The target was the DUF2442 domain-containing protein from Nitrospira.

Target sequence: MVTNEPRISTIEVSDETITAQLTDGRKISVPLVWSWRLTNATPEQRKNFQIIGNGHGVHWPDVDEDISAIGMLEGLPARPVKHPV

Starting nanobody (VHH), numbered sequentially like the target: QVQLVESGGGLVQVGGSLRLSCVVSGSLFDLTWLGWYRQAPGKRREMVADISRLGYTDYAGSVKGRFTISRDNAKKTSYLQMNNVKPEDTGVYYCRLLYFSAYWGQGTQVTVSS

Computed backbone of the complex, before any changes:
Amino acid sequence: MVTNEPRISTIEVSDETITAQLTDGRKISVPLVWSWRLTNATPEQRKNFQIIGNGHGVHWPDVDEDISAIGMLEGLPARPVKHPV
Amino acid sequence: QVQLVESGGGLVQVGGSLRLSCVVSGSLFDLTWLGWYRQAPGKRREMVADISRLGYTDYAGSVKGRFTISRDNAKKTSYLQMNNVKPEDTGVYYCRLLYFSAYWGQGTQVTVSS
């Protein structure tokens, strides 16, 4: 069991960053470009999110993007996946 | 290099049961949240169930008590047990793997008939 696993209380997506407010009082910002789905989303789509997994992740239904709290902390951005047409 | 392959979809009668499987291949298994989402025609993809790498589960209210998510780390597989299915459960079910960002399978169709 990981007793210090981070939890997100809210999230904000700007033109440059994805910033999570954690339940323990910390803020974590990562570059927006780490998520190509959010990079290509409208401001309205970026605001439409749901906290999932009791704060362990966030889901954006308009763009089918999920981001994990642990992924933000570990800093391992996914490389773009080549999509079949 | 992550591939997600769903199976187990098909036709099921109202009140029946169905078990979906998602086999994960590639180098990211063991580190991740696994989940199941579904999409009915004309609707947005919605969360059904999630399971953390430590076994913490979460469910959509509409399926709570009827569906159970589980994982078998030795087989690198996520399962969704669907019991007492209803017509509103009809849709394409997608396996999701979450590390930083989401990876999706191609989906498996579930159709609930009377």

All structures and effects on binding were computed, and none was tested by experiment.

## Candidate 1

Glutamate in place of Tyr56 in the binder's CDR2, together with threonine in place of Ser101 in CDR3, gave a large predicted gain. The starting design had no reliable placement on the target. Now Glu56 hydrogen-bonded to Asn54 in a target loop, and Thr101 to Glu65 in a target strand. These polar contacts may have helped locate the binder, although the swaps could not be credited separately. Both were carried forward.

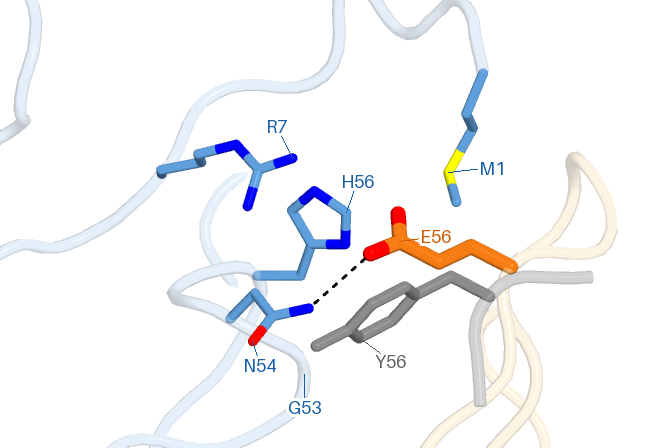
Glutamate in place of binder Tyr56, with the old side chain gray, the new one orange, and target Met1, Arg7, Gly53, Asn54 and His56 blue. Throughout, dashed lines are the polar contacts of just the one model drawn; the text counts only contacts that most of the models share.

## Candidate 2

Isoleucine in place of Thr101 ranked far lower than the best design so far. Threonine had hydrogen-bonded to target Glu65, whereas the isoleucine variant could not be positioned with confidence. Both side chains are β-branched, but isoleucine is larger and lacks a hydroxyl, which probably made it a poor neighbor for the carboxylate. Thr101 was retained.

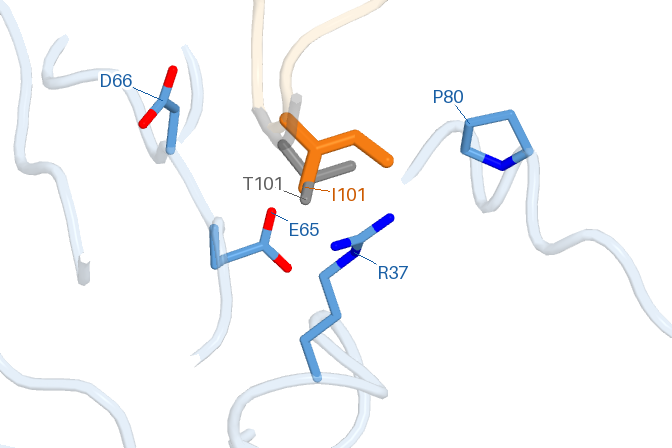
Isoleucine in place of binder Thr101, with target Arg37, Glu65, Asp66 and Pro80.

## Candidate 3

Arginine in place of Leu31 and methionine in place of Trp33, both in CDR1, were predicted to improve binding. Leu31 had made no consistent contact, and Arg31 only grazed target Ile70. Trp33 had rested against target Gly53 and His56, while the slimmer, more flexible methionine lay against Ile52 and His56.

Nearby, binder Ser52 gained a hydrogen bond to target Glu5 and packing against His56, and binder Arg53 formed a salt bridge with target Glu74. The benefit may therefore have come partly from a better seating of CDR2, though neither swap was tested alone. The pair was kept.

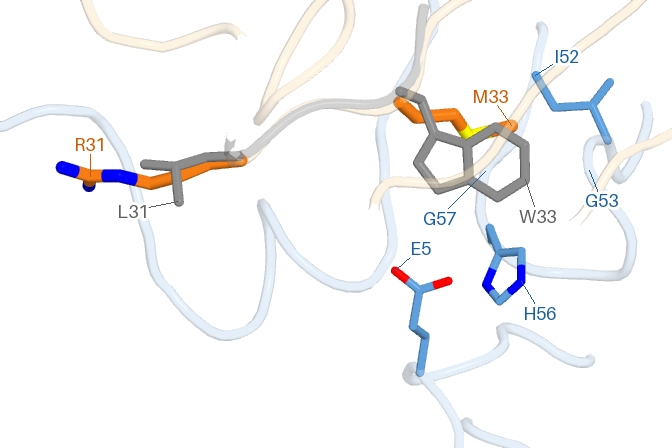
Methionine in place of binder Trp33 and arginine in place of Leu31, with target Glu5, Ile52, Gly53 and His56.

## Candidate 4

With glutamate in place of Leu54 in CDR2, predicted affinity increased. Like leucine, Glu54 packed against target Glu5 and made a backbone hydrogen bond to it, but it also reached Thr3. Binder Glu56 gained hydrogen bonds to the side chain and backbone of target Thr3, along with packing against Asn54.

The swap brought a negative charge close to target Glu5, and binder Arg53 lost a salt bridge to that residue. Closer engagement of the target's N-terminal segment apparently outweighed these costs, and this became the best design so far.

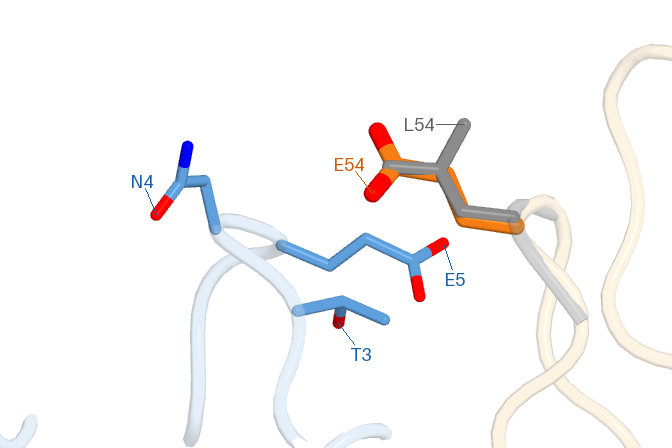
Glutamate in place of binder Leu54, with target Thr3, Asn4 and Glu5.

## Candidate 5

Leucine in place of Arg53 and glutamate in place of Asp58, both in CDR2, were strongly disfavored by the calculation. Arg53 had packed against Ile70 and formed a salt bridge with Glu74, both in a target helix. Leucine kept the backbone hydrogen bond to target Glu5 and lay against Val2 and Glu5, but lost the helix contacts.

Glu58 preserved a hydrogen bond to the backbone of target Gly53 without aspartate's packing against Gly53 and Asn54. Binder framework contacts with target His59, Asp64 and Asp66 also fell away. The missing positive charge was a plausible contributor, and neither swap was kept.

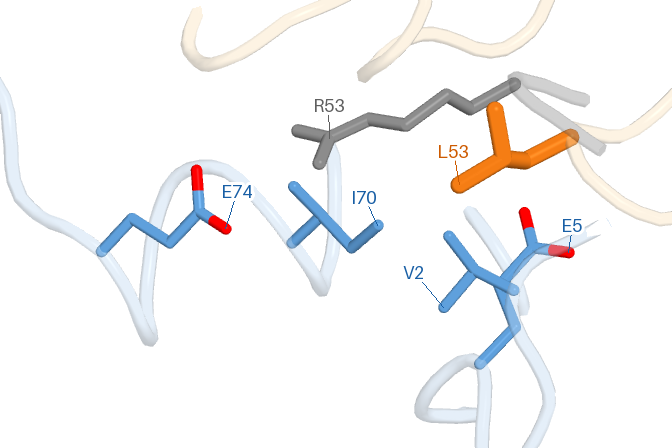
Leucine in place of binder Arg53, with target Val2, Glu5, Ile70 and Glu74.

## Candidate 6

Combining glutamate in place of Asp58 with isoleucine in place of Leu98 in CDR3 produced a predicted loss. Ile98 covered the same target strand residues as leucine: Asp66, Ile67 and Ser68. Glu58 stayed in contact with target Gly53 but no longer packed against Asn54.

In the framework, binder Tyr37 lost its hydrogen bond to target Asp66, and Arg45 its packing and salt bridge with Asp64. Small changes in side-chain shape may have shifted the wider interface, and the pair was dropped.

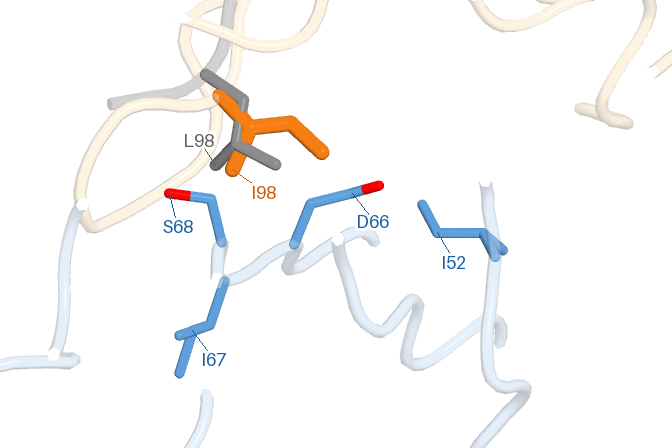
Isoleucine in place of binder Leu98, with target Ile52, Asp66, Ile67 and Ser68.

## Candidate 7

Glutamate in place of Asp58, paired with tryptophan in place of Tyr99 in CDR3, was predicted to impair binding substantially. Tyr99 had packed against target Glu74 and hydrogen-bonded to it. Tryptophan gave up that bond but spread across target Ile70, Gly71, Glu74 and Pro77 and hydrogen-bonded to the backbone of Gly75.

Meanwhile, Glu58 lost aspartate's packing, binder Ser52 and Arg53 lost their hydrogen bonds to target Glu5, and the Arg53 salt bridge to Glu74 disappeared. The larger ring may have gained its contacts at the expense of CDR2, but its effect was not isolated. Both swaps were discarded.

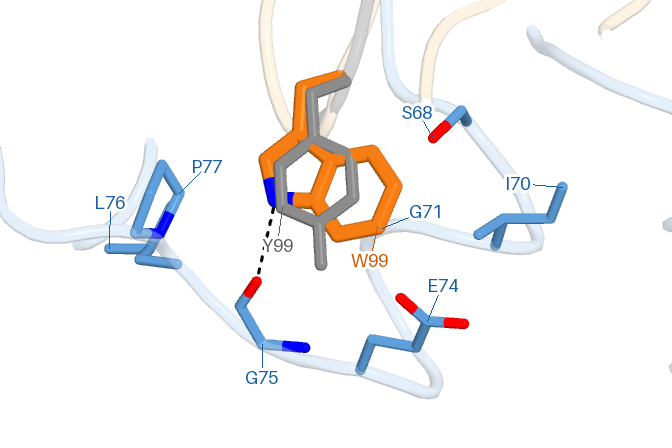
Tryptophan in place of binder Tyr99, with target Ser68, Ile70, Gly71, Glu74, Gly75 and Pro77.

## Candidate 8

The candidate with tyrosine in place of Glu56 and glutamate in place of Asp58 ranked far lower. In the best design so far, Glu56 hydrogen-bonded to target Thr3, Asn54 and His56, formed a salt bridge with Arg7, and packed against Met1 and Asn54. Tyrosine retained only the Met1 contact.

Glu58 hydrogen-bonded to the backbone of target Gly53 and Asn54, but binder Met33 and Ser52 lost contacts. Dismantling the polar network around position 56 was the likeliest cause, and the candidate was set aside.

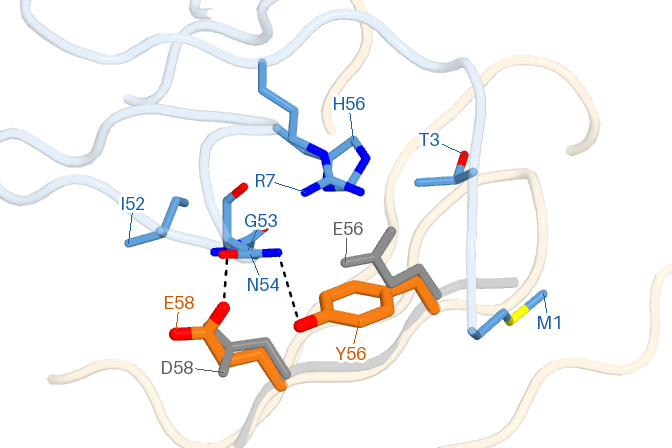
Tyrosine in place of binder Glu56 and glutamate in place of Asp58, with target Met1, Thr3, Arg7, Gly53, Asn54 and His56.

## Candidate 9

Leucine in place of Arg53, this time alone, caused a large predicted loss. The backbone hydrogen bond to target Glu5 survived, but the contacts with Ile70 and Glu74 did not, and binder Glu56 lost its bonds to target Thr3. New packing of binder Tyr99 against target Ile70 and Gly71 did not compensate. Arginine's length and charge appeared well suited to linking CDR2 with the helix, and it stayed.

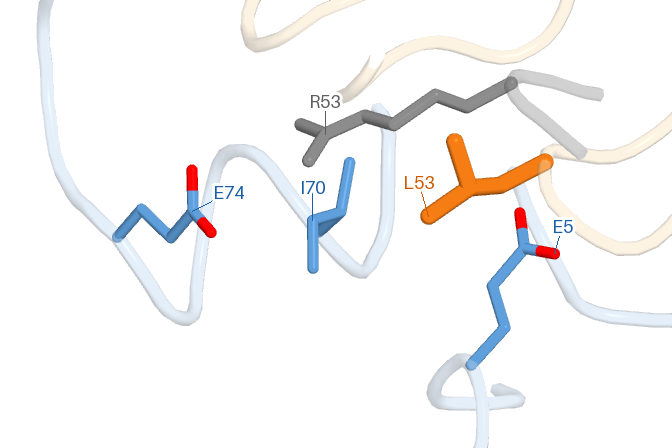
Leucine in place of binder Arg53, with target Glu5, Ile70 and Glu74.

## Candidate 10

Predicted affinity decreased sharply with tyrosine in place of Phe100 in CDR3. Phenylalanine had occupied a hydrophobic pocket formed by target Val30, Trp34, Ile67, Gly71, Met72 and Leu76, and its backbone had paired with that of Ser68. Tyrosine lost Ile67, Leu76 and the backbone bond. Its hydroxyl found no hydrogen-bond partner on the target and probably kept the ring from seating properly. Phe100 was retained.

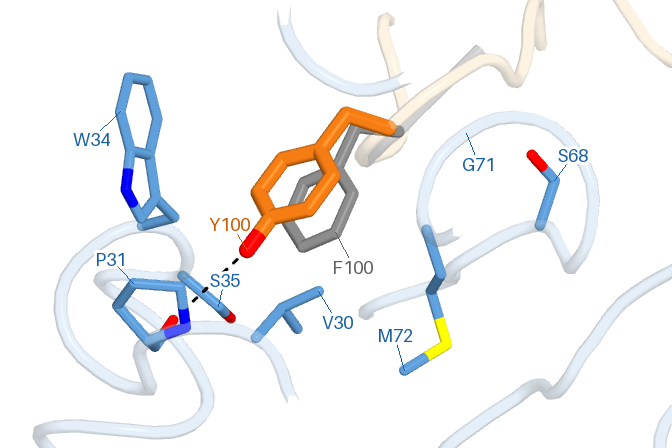
Tyrosine in place of binder Phe100, with target Val30, Trp34, Ser68, Gly71 and Met72.

## Candidate 11

Tyrosine in place of Glu56 together with tryptophan in place of Tyr99 was heavily disfavored by the calculation. Tyr56 merely packed against target His56, making none of glutamate's polar contacts. Trp99 again traded the hydrogen bond to target Glu74 for broader packing and a bond to the backbone of Gly75. Any benefit from tryptophan was evidently too small to rescue the pair, which was not adopted.

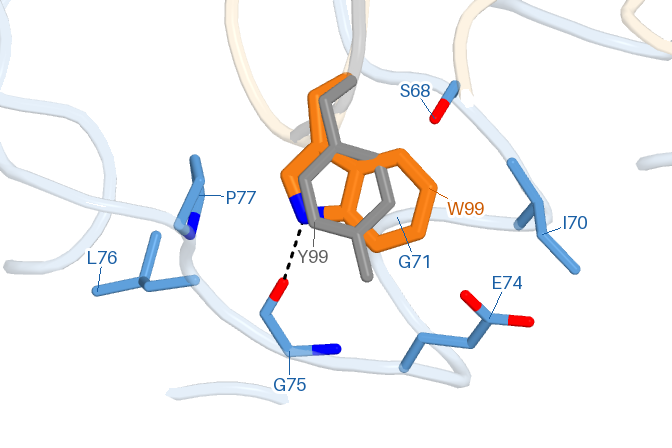
Tryptophan in place of binder Tyr99, with target Ile70, Gly71, Glu74, Gly75 and Pro77.

## Candidate 12

On its own, tyrosine in place of Glu56 was predicted to impair binding severely. The ring only brushed target Glu5 and His56, and the salt bridge to Arg7 and the surrounding hydrogen bonds were gone. A new bond from binder Glu54 to target Thr3 did not make up for them. The isolated swap suggested that this polar site suited a carboxylate much better than a bulky, neutral ring, so Glu56 remained.

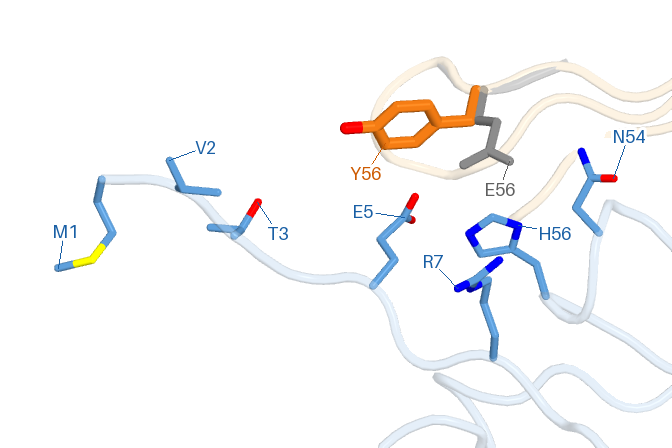
Tyrosine in place of binder Glu56, with target Met1, Thr3, Glu5, Arg7, Asn54 and His56.

## Candidate 13

Threonine in place of Ser52 in CDR2, combined with tyrosine in place of Glu56, ranked lower. Thr52 kept serine's packing against target His56 but not its hydrogen bond to Glu5. Tyr56 packed against and hydrogen-bonded to target Asn54, while binder Thr57 and Asp58 lost contacts with that residue. The penalty was milder than with Tyr56 alone, a difference the contacts did not clearly explain. Neither swap was carried forward.

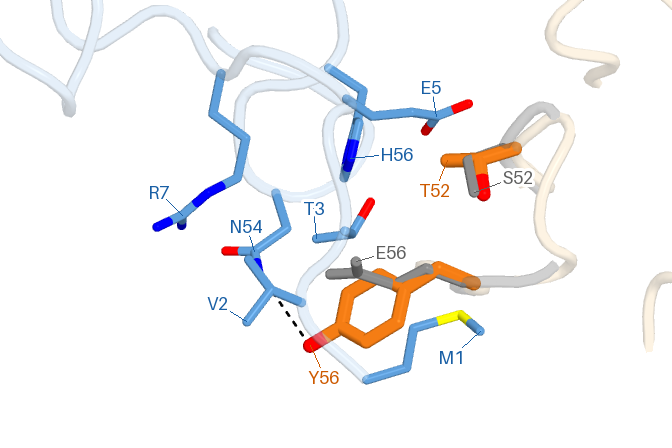
Tyrosine in place of binder Glu56 and threonine in place of Ser52, with target Thr3, Glu5, Arg7, Asn54 and His56.

## Candidate 14

Tyrosine in place of both Glu56 and Phe100 gave a large predicted loss. No dependable binding arrangement emerged, so new contacts could not be assigned. Each swap had been costly alone, and disturbing the polar network and the hydrophobic pocket together probably left too little to hold the binder in position. The best design so far was unchanged.

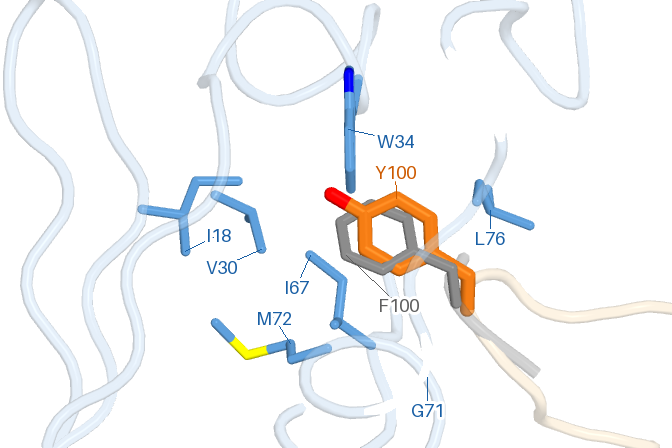
Tyrosine in place of binder Phe100, with target Val30, Trp34, Ile67, Gly71, Met72 and Leu76.

## Candidate 15

The calculation disfavored tyrosine in place of Arg53 combined with threonine in place of Phe100. Tyr53 kept only the backbone hydrogen bond to target Glu5. Thr100 preserved the backbone pairing with target Ser68 and hydrogen-bonded to the backbone of Leu76, but packed only against Trp34 and Gly71.

The lost salt bridge and underfilled pocket could account for the decline, though not for its being smaller than with Leu53 or Tyr100 alone. The pair was not kept.

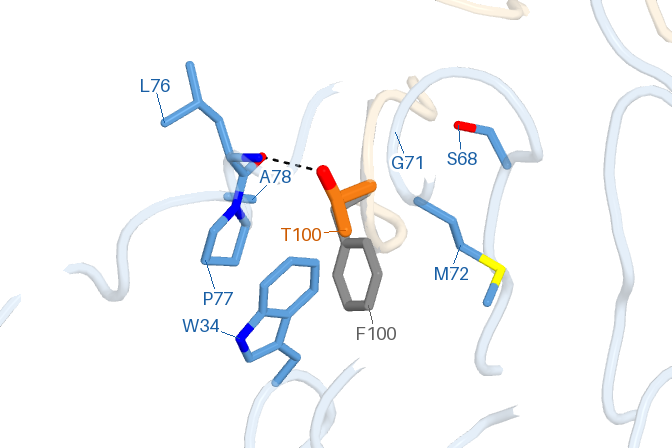
Threonine in place of binder Phe100, with target Trp34, Ser68, Gly71, Met72 and Leu76.

## Candidate 16

Arginine in place of Ser52 and glutamate in place of Phe100 ranked far lower, and the binder's position became uncertain. Arginine may have crowded the space where serine met target Glu5 and His56, while glutamate would have put a charge into the hydrophobic pocket. Their effects could not be separated, and both were dropped.

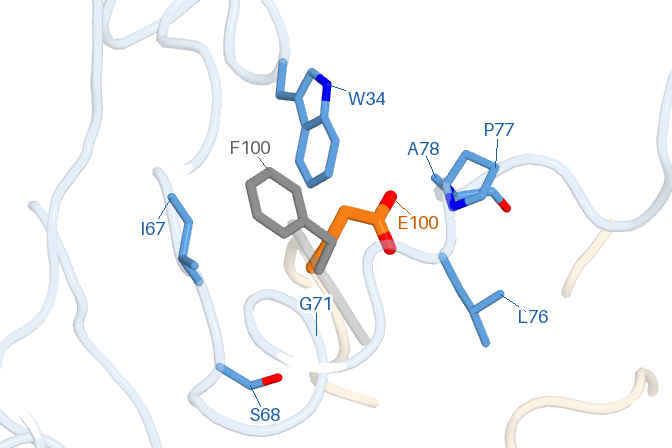
Glutamate in place of binder Phe100, with target Trp34, Ile67, Ser68, Gly71 and Leu76.

## Final design and target preferences

Candidate 4 was the best overall, carrying Arg31, Met33, Glu54, Glu56 and Thr101. It ranked far above the starting design, and its interface was predicted with moderate confidence.

Final sequence: QVQLVESGGGLVQVGGSLRLSCVVSGSLFDRTMLGWYRQAPGKRREMVADISREGETDYAGSVKGRFTISRDNAKKTSYLQMNNVKPEDTGVYYCRLLYFTAYWGQGTQVTVSS

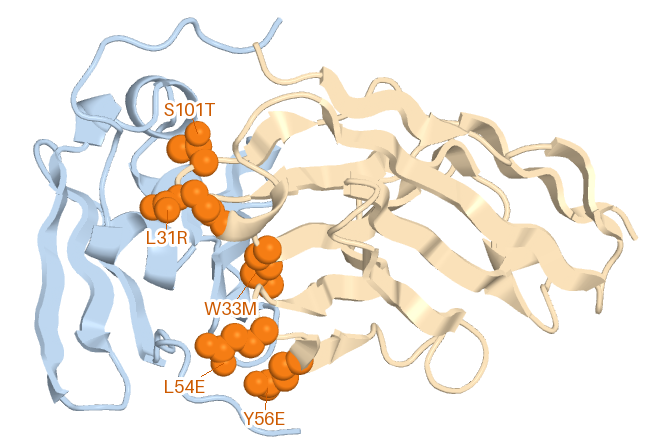
The whole final complex, with the target pale blue, the binder pale orange, and side chains that differ from the start as orange spheres.

Single swaps gave the clearest guidance. The predictions favored phenylalanine at binder position 100 to fill the pocket around target Trp34, glutamate at 56 to engage Thr3, Arg7, Asn54 and His56, and arginine at 53 to reach Ile70 and Glu74. They also favored small, polar threonine over isoleucine at 101, beside target Glu65, and glutamate over leucine at 54, despite the nearby charge of Glu5.

Other positions were supported by modeled contacts or combined swaps. Binder Arg31 formed a salt bridge with target Glu74 in the final model, and Met33 packed against Ile52 and His56. Binder Arg44, Arg45 and Arg96 paired with target Asp62, Asp64 and Asp66, respectively, while the CDR3 backbone hydrogen-bonded along the strand from Glu65 to Ser68. Ser52, Asp58, Leu98 and Tyr99 were best left unchanged, although their replacements were never tested alone.

The predictions argued against polar or charged groups in the Phe100 pocket, tyrosine at binder position 56, and neutral residues at 53. They favored a binder that combined a well-fitted nonpolar anchor with complementary charges and hydrogen bonds around it.